# Mutating a minibinder against an NlpC/P60 family protein

Target, an NlpC/P60 family protein from Comamonadaceae: MGMDEMLRRAQAYVGLPYLDGEFDCADLAVKVQWELWDRLVTLPLHRRRPMGARGQAAQIRALRDELADRIEAPQTGCGVLLLTADDAGAELWHIGTVFQSAGETWVLHNSHALGSAHLQRLADLRRRGMRVEGFYQWREAL

Starting binder, 64 residues: SDEEFVARVDRMTDDEAVAELKDIKRRHGAAAFKRAIDAIMDEGGVSGVRRLTQLVRIYLEENR

Predicted starting complex, target first:
Amino acid sequence: MGMDEMLRRAQAYVGLPYLDGEFDCADLAVKVQWELWDRLVTLPLHRRRPMGARGQAAQIRALRDELADRIEAPQTGCGVLLLTADDAGAELWHIGTVFQSAGETWVLHNSHALGSAHLQRLADLRRRGMRVEGFYQWREAL
Amino acid sequence: SDEEFVARVDRMTDDEAVAELKDIKRRHGAAAFKRAIDAIMDEGGVSGVRRLTQLVRIYLEENR
């Protein structure tokens, strides 16, 4: 499947709602990994849904250390961890899925701030103040 | 049907659903297991994703 085809398939997710406690940035990543690459990835099991951005950040941090391998450069299908800050200056972690096309890095992510899934260029996310913590290859759960 | 399967899984506890998925894989193989996962993902809507992730995590912890 070509790179332009994968980016086109990524656009099909645009507009899926952000539903706090039900369908957040990590849930979109799980859905996309399965549907596009037959890759089953997981979240840490705490028996409760993450609450708000801080709960989500804690879950993402745990996921990074146990369920993925850090890689040097973005590749289509890898995860990207993005950092921003809340009004109190606390670090907020966000996750997206990378799509490379025509020399650009695109990120599909379900954004709490925007209320839904968006496909945006990484350069645009950086200009808006998000920083890349790293790129990650998901380990398959099964 | 996929709808009937997903409705049945929705009524199960997490432990029962994990046992069902294990049984499908054991009895009917990887292709049937994949179809079961597809059904949960497709028929469950966005809520199916969270449920599936939780079931898979439990499955992994039991098989460490």

The site centres on a target helix carrying Asp27, Val30, Lys31, Trp34 and Glu35. The preceding target loop offers Phe23 between acidic residues, the following loop runs through Asp38, Leu40, Thr42 and Leu45, and Leu142 ends the chain. The binder meets this surface with helices 3 and 4.

All structures and outcomes here are computed predictions, untested by experiment. Mutations are always in the binder, and each variant is built on and compared with the current lead, initially the starting design.

## The target helix and its flanking loops

Relative to the current lead, Met41 to Leu makes a poorer predicted binder. The methionine lies against target Lys31, Trp34 and Glu35, whereas leucine reaches only Trp34. A long, flexible, unbranched side chain probably follows this helix surface better, and Met41 stays.

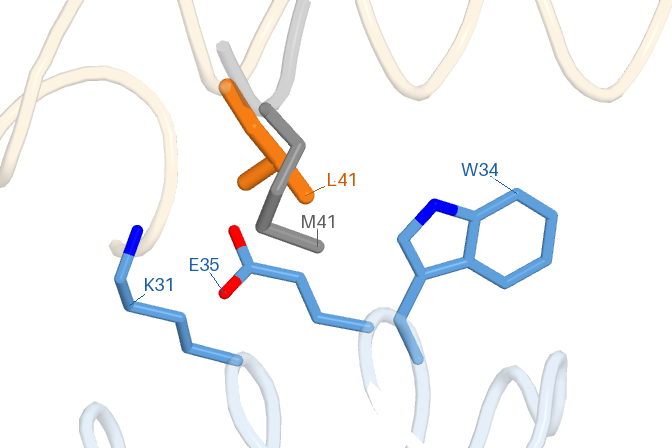
Met41 to Leu beside target Lys31, Trp34 and Glu35, with the old side chain gray, the new one orange and target residues blue. Throughout, dashed lines are the polar contacts of just the one model drawn; the text counts only contacts that most of the models share.

With Thr53 to Val and Arg57 to Glu, modelled binding holds steady. Val53 settles against target Val30, which threonine only grazes. Glu57 keeps arginine's contact with target Leu45, adds Pro44 and hydrogen-bonds to Thr42. The added contacts bring no clear benefit, and neither mutation is kept.

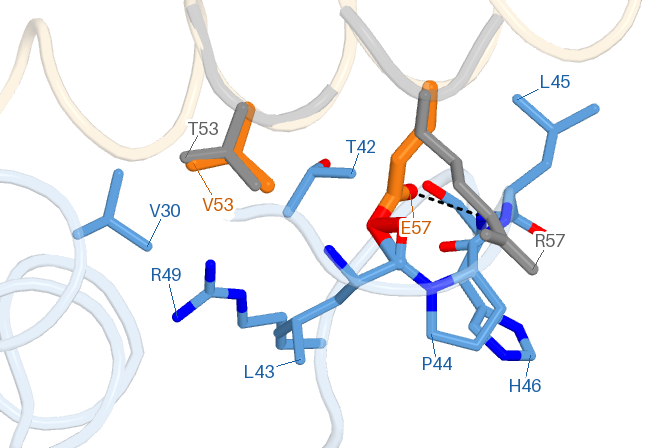
Thr53 to Val and Arg57 to Glu near target Val30, Thr42, Pro44 and Leu45.

Following Asp38 to Leu and Arg50 to Lys, the complex shows severely impaired predicted binding, and the binder cannot be placed reliably. In the lead, binder Asp38 hydrogen-bonds to target Trp34, while binder Arg50 forms salt bridges with target Asp24 and Asp27 and bonds to the Gly21 backbone. Either mutation could be responsible, and both are dropped.

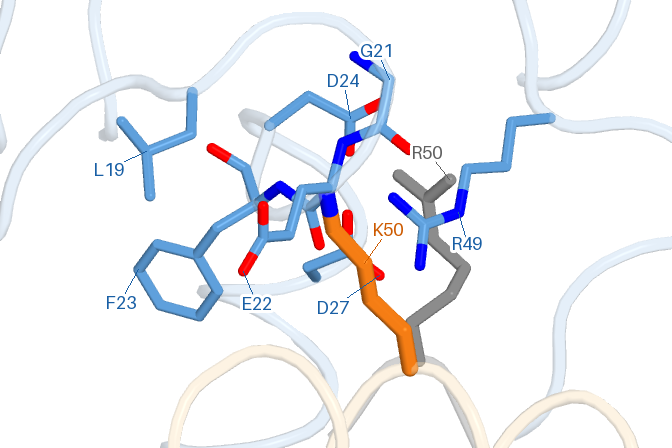
Arg50 to Lys, laid onto the earlier design's pose, near target Gly21, Glu22, Asp24 and Asp27.

As a result of Met41 to Val and Arg50 to Met, much of the predicted affinity is lost. No dependable arrangement of the complex emerges. Valine shortens the side chain facing target Trp34, and methionine removes a positive charge beside the acidic loop, but their effects cannot be separated. The lead stands.

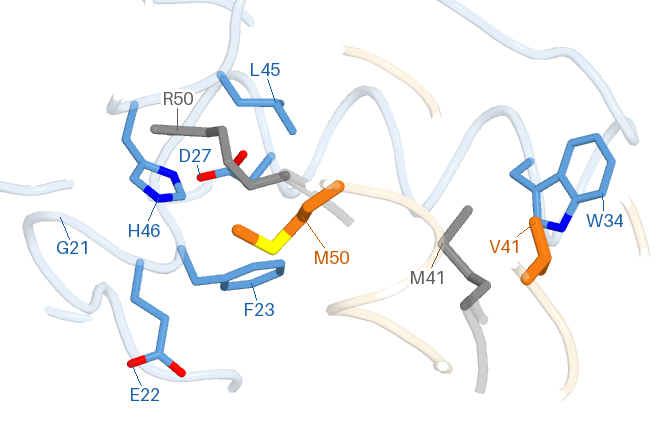
Met41 to Val and Arg50 to Met with target Glu22, Phe23, Asp27 and Trp34.

For Thr53 to Ile with Arg57 to Gln, the computed binding outlook is positive. Ile53 rests on target Leu43, which threonine hardly reaches. Gln57 stays against target Leu45 and hydrogen-bonds to Thr42 and the Leu43 backbone, plausibly because its amide can both donate and accept. Binder Arg50 trades its salt bridges with target Asp24 and Asp27 for pairing with Glu22. Both mutations enter the lead and share the credit.

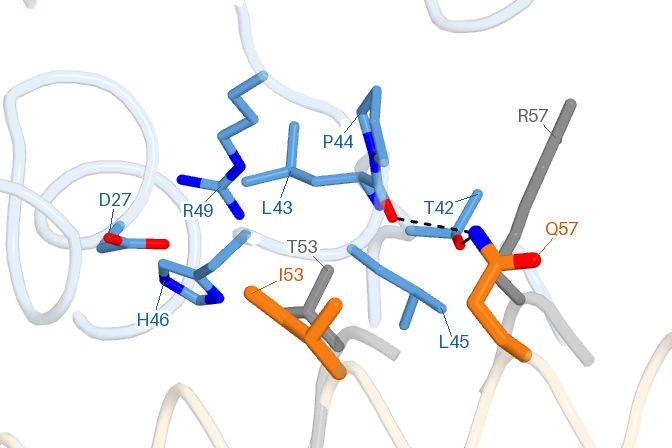
Thr53 to Ile and Arg57 to Gln along target Thr42, Leu43, Pro44 and Leu45.

## Helices 3 and 4 against the target helix

Compared with the current lead, Phe33 to Pro with Gly45 to Ala gives a far poorer predicted binder, whose position is uncertain. In the lead, Phe33 touches target Leu142 and the loop residue Gly45 skims target Lys31. Proline may disturb helix 3 as well as removing an aromatic contact, though alanine could contribute. Neither is kept.

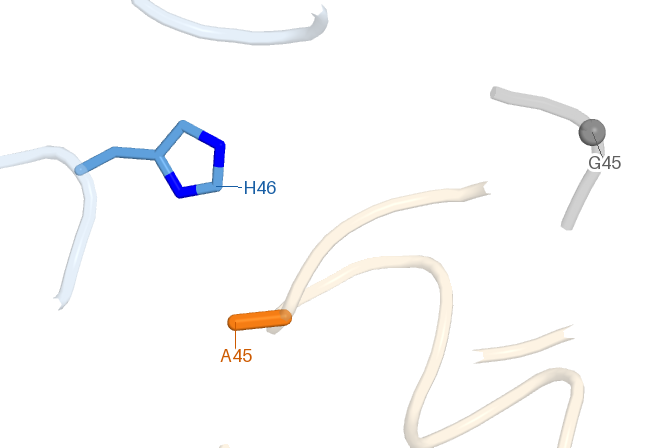
Gly45 to Ala, superimposed on the earlier design's pose, with target His46.

With Val49 to Lys and Gln54 to Met, predicted binding weakens sharply, leaving no trustworthy contacts to read. Val49 normally nestles among target Phe23, Asp27, Val30 and Lys31, while Gln54 leans on target Leu45. A long, charged lysine may fit badly in valine's place, but this pair alone cannot show that. The lead is unchanged.

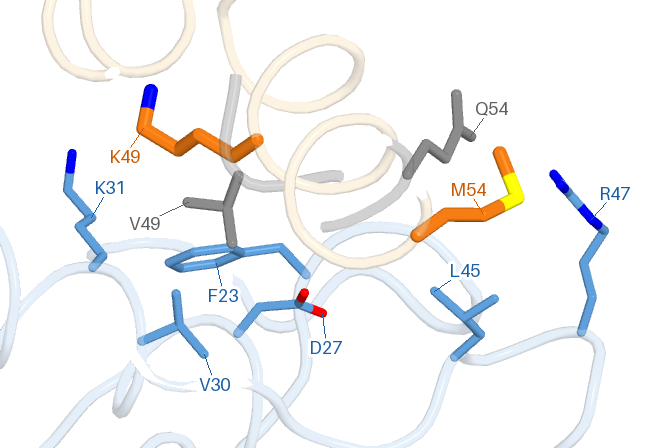
Val49 to Lys and Gln54 to Met near target Phe23, Asp27, Val30, Lys31 and Leu45.

Following Asp38 to Phe and Met41 to Phe, the modelled complex shows impaired binding. Phe38 contacts target Trp34 and Asp38 but cannot make aspartate's hydrogen bond to the tryptophan. Phe41 covers target Lys31, Trp34 and Glu35. Meanwhile, binder Lys34 leaves target Trp34 and binder Val49 leaves target Val30, suggesting that the rings displace their neighbours. Both are discarded.

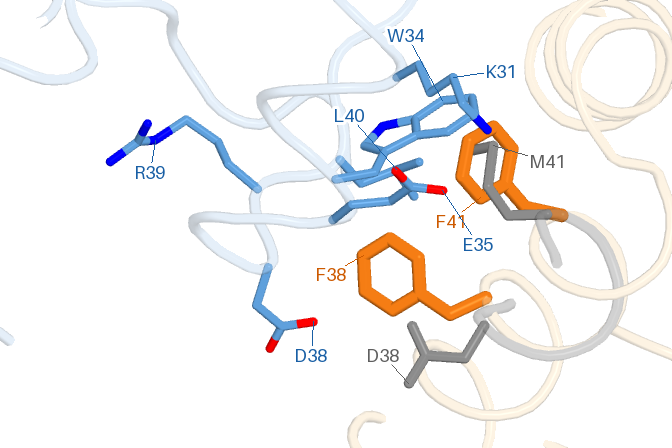
Asp38 to Phe and Met41 to Phe against target Lys31, Trp34, Glu35 and Asp38.

As a result of Val49 to Lys alone, expected affinity falls steeply, and the binder again lacks a reliable placement. Lysine is therefore damaging without any change at binder position 54. The niche between target Phe23 and Val30 appears to need a compact nonpolar group, despite nearby Asp27. Valine stays.

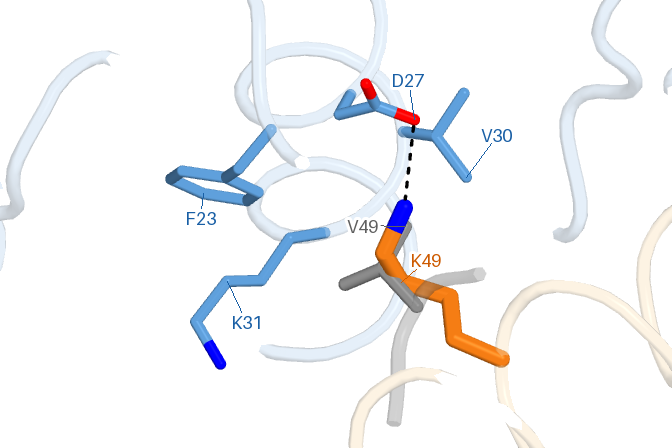
Val49 to Lys among target Phe23, Asp27, Val30 and Lys31.

The predicted outlook for His28 to Gln with Asp42 to Ser is favorable. Binder position 28 makes no lasting target contact in either form. Asp42 sits near the like charge of target Glu35, whereas neutral Ser42 merely brushes target Lys31. Relief of repulsion is a reasonable explanation, although the serine is not tested alone. Both mutations are carried forward.

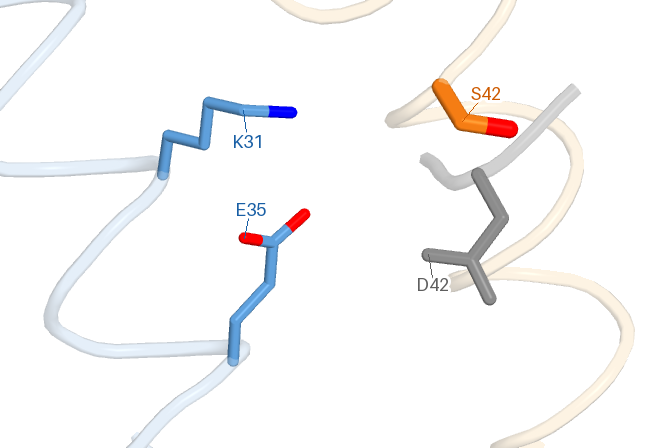
Asp42 to Ser beside target Lys31 and Glu35.

## Along helix 4, from target Leu142 to Phe23

Relative to the current lead, Tyr59 to Trp makes a better predicted binder. Tyr59 has no persistent target contact in this lead, while tryptophan lies against target Leu142. The larger ring probably spans the gap to that nonpolar side chain more easily. Trp59 joins the lead.

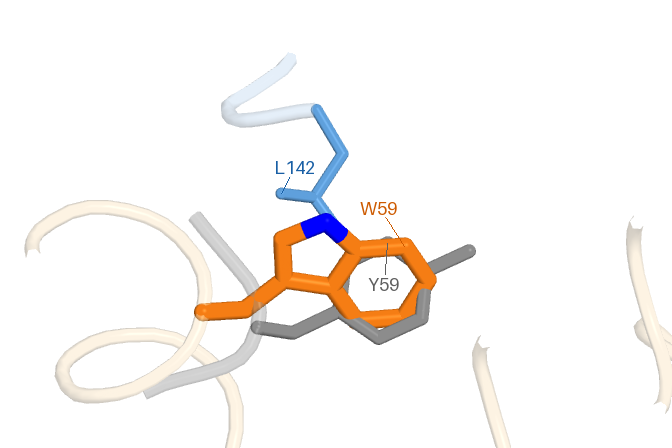
Tyr59 to Trp beside target Leu142.

With Val49 to Glu and Ile53 to Phe, computed binding weakens greatly, and the geometry of the complex is unresolved. Glutamate would put a negative charge in valine's niche beside target Asp27, and phenylalanine would add bulk where isoleucine meets target Leu43. Either may hurt, and neither is retained.

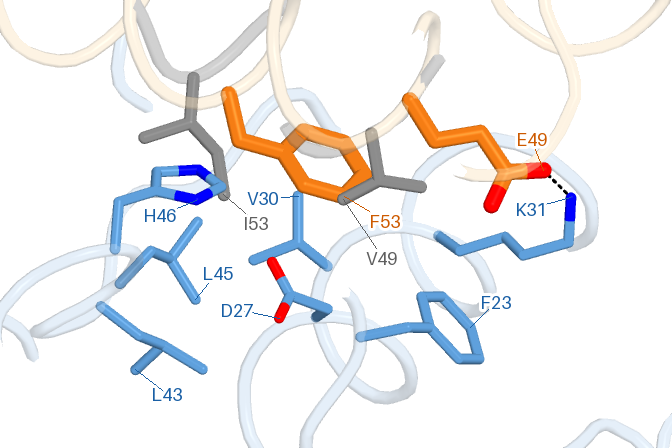
Val49 to Glu and Ile53 to Phe near target Phe23, Asp27, Val30 and Leu43.

Following Gly45 to Arg and Leu60 to Pro, the complex shows essentially unchanged predicted binding. Arg45 reaches target Pro17 and hydrogen-bonds to the Gly15 backbone. Pro60 gives up leucine's contacts with target Thr42, Ala141 and Leu142. A gain at one end of helix 4 may offset a loss at the other. The lead stays as it is.

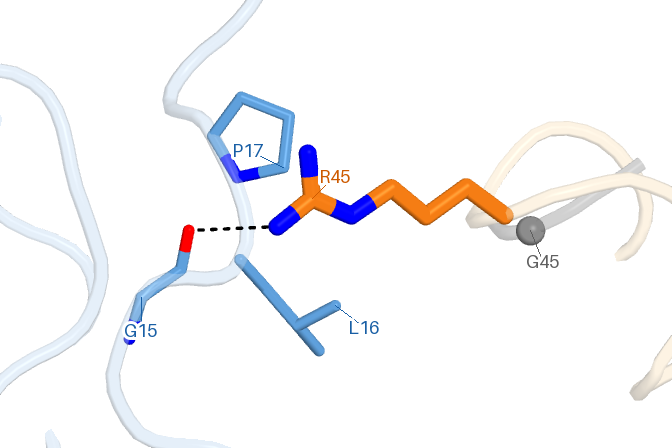
Gly45 to Arg with target Gly15, Leu16 and Pro17.

As a result of Arg50 to Tyr, predicted affinity is neither clearly gained nor lost. Tyrosine keeps the contact with target His46 but forfeits the salt bridge to Glu22. That charge pair seems dispensable in this lead, which cautions against blaming the earlier paired losses on binder position 50 alone. Arg50 remains.

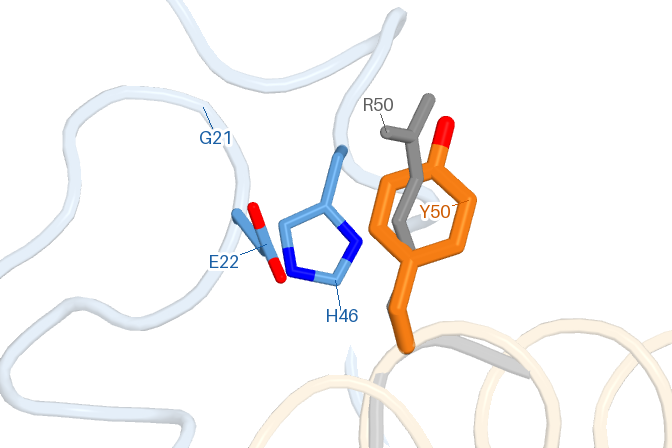
Arg50 to Tyr near target Gly21, Glu22 and His46.

For Val49 to Tyr with Arg50 to Gln, the modelled outlook is strongly negative. Tyr49 keeps valine's neighbours and adds hydrogen bonding to target Asp27, while Gln50 replaces the salt bridge to target Glu22 with a bond to its backbone. Binder Leu52 loses target Leu40, perhaps because the ring shifts helix 4, but the contacts do not explain so large a drop. The pair is rejected.

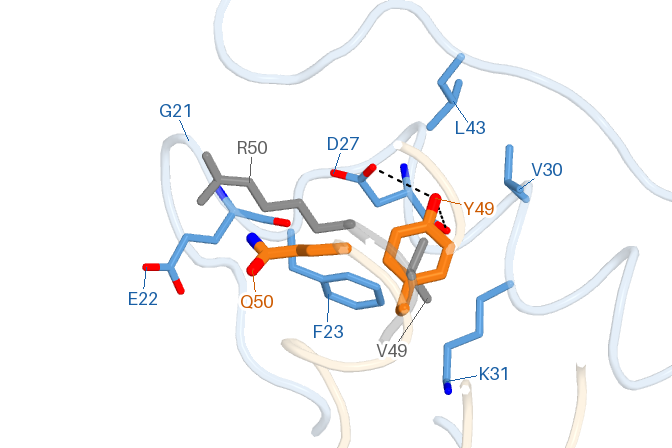
Val49 to Tyr and Arg50 to Gln with target Glu22, Phe23, Asp27, Val30 and Lys31.

Against the current lead, Val49 to Phe with Leu52 to Glu makes a much poorer predicted binder, with no credible docked position. Phenylalanine may overfill valine's place by target Phe23, and glutamate puts a charge where leucine meets target Leu40. Their shares of the loss are unknown, and both are dropped.

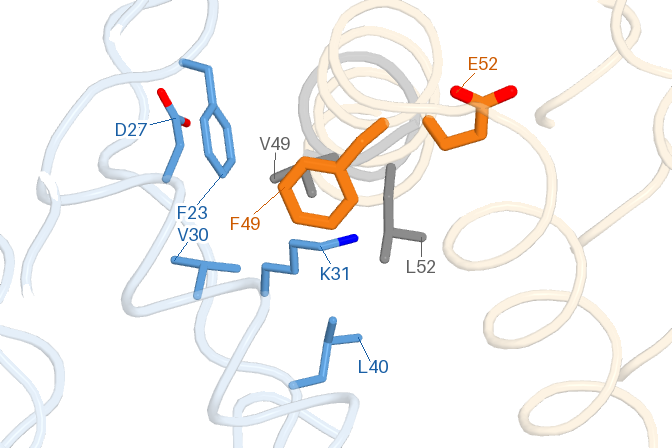
Val49 to Phe and Leu52 to Glu near target Phe23, Val30, Lys31 and Leu40.

## The binding face and the scaffold behind it

With Asp38 to Lys and Trp59 to Met, predicted binding weakens. Lys38 gives up the hydrogen bond to target Trp34, touches Glu35 and pairs with target Asp38. Binder Lys34 loses its own salt bridge to that aspartate and turns to target Glu140. Met59 still touches target Leu142, though with a smaller side chain. Either change may account for the decline, and the lead stands.

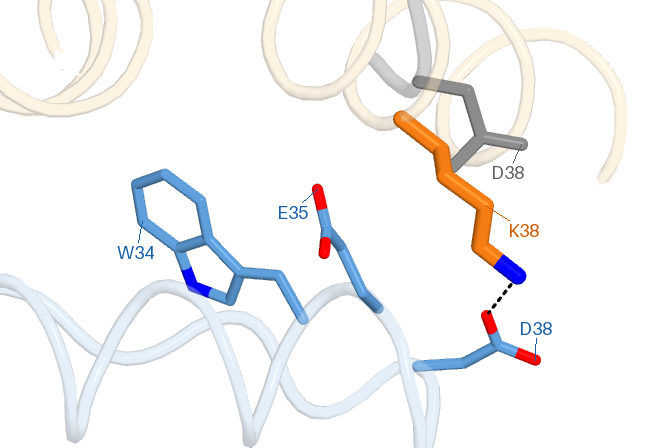
Binder Asp38 to Lys beside target Trp34, Glu35 and Asp38.

Following Val9 to Leu and Glu43 to Lys, the complex shows improved predicted binding. Neither position holds a target contact before or after, so direct contacts do not explain the gain. Elsewhere, binder Phe33 gains target Leu40, and binder Arg50 moves its salt bridge from target Glu22 to Asp24. Altered internal packing or less negative charge near an acidic site might contribute. Both mutations are adopted.

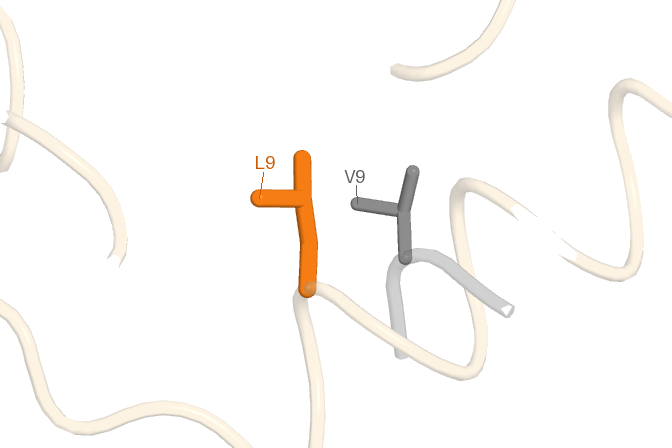
Val9 to Leu, with no target residue close enough to be drawn.

As a result of Val49 to Leu and Gln57 to Ser, computed affinity is lost. Leu49 touches target Phe23, Asp27 and Lys31, just as valine does. Ser57 keeps the hydrogen bond to target Thr42 but loses glutamine's packing there and its bond to the Leu43 backbone. Serine's shorter reach or leucine's extra bulk could be responsible. Neither is kept.

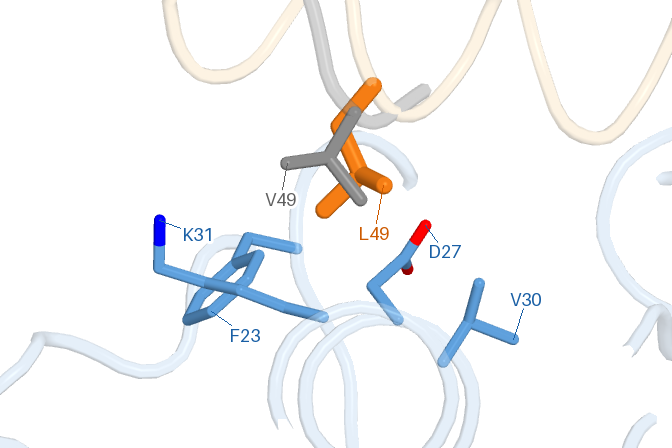
Val49 to Leu among target Phe23, Asp27, Val30 and Lys31.

## The whole interface

The best design carries Val9 to Leu, His28 to Gln, Asp42 to Ser, Glu43 to Lys, Thr53 to Ile, Arg57 to Gln and Tyr59 to Trp. It is predicted to bind far better than the start, with a confidently modelled interface.

Final binder: SDEEFVARLDRMTDDEAVAELKDIKRRQGAAAFKRAIDAIMSKGGVSGVRRLIQLVQIWLEENR

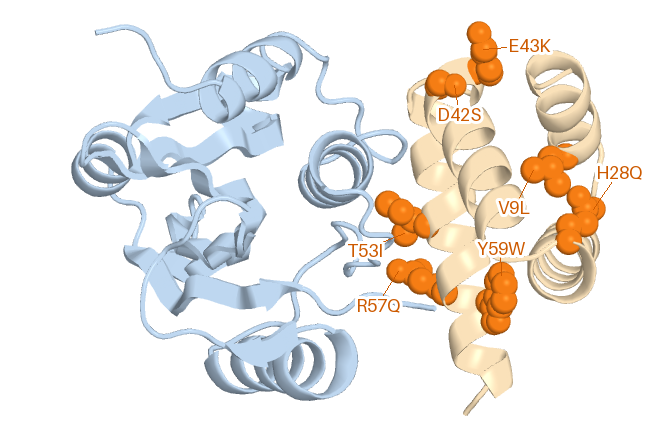
The final complex, with the target pale blue, the binder pale orange and side chains that differ from the start as orange spheres.

The predictions favor a closely fitted, largely nonpolar centre. Binder position 49 suits a compact valine against target Phe23, Asp27 and Lys31, and position 41 suits a flexible methionine across target Val30, Lys31 and Trp34. Binder Lys34, Ile37 and Asp38 also surround that tryptophan, with the aspartate hydrogen-bonding to it and the lysine pairing with target Asp38.

Along helix 4, they favor nonpolar side chains: Leu52 and Val56 on target Leu40, Ile53 by target Val30, and Trp59 and Leu60 on target Leu142. Gln57, introduced together with Ile53, supplies a polar group long enough to bond with target Thr42 and the Leu43 backbone. Binder Arg50 complements the acidic loop, although tyrosine does about as well where tested. Removing acids at binder positions 42 and 43 accompanies predicted gains, but only the benefit of Trp59 is isolated.

The predictions argue most clearly against lysine at binder position 49 and leucine at 41, each harmful alone. Evidence from paired mutations also discourages other charged or larger residues at 49, replacing binder Asp38, an acid at 52 and proline within helix 3. Added contacts alone do not ensure better predicted binding to this target, especially when the fit at the centre changes.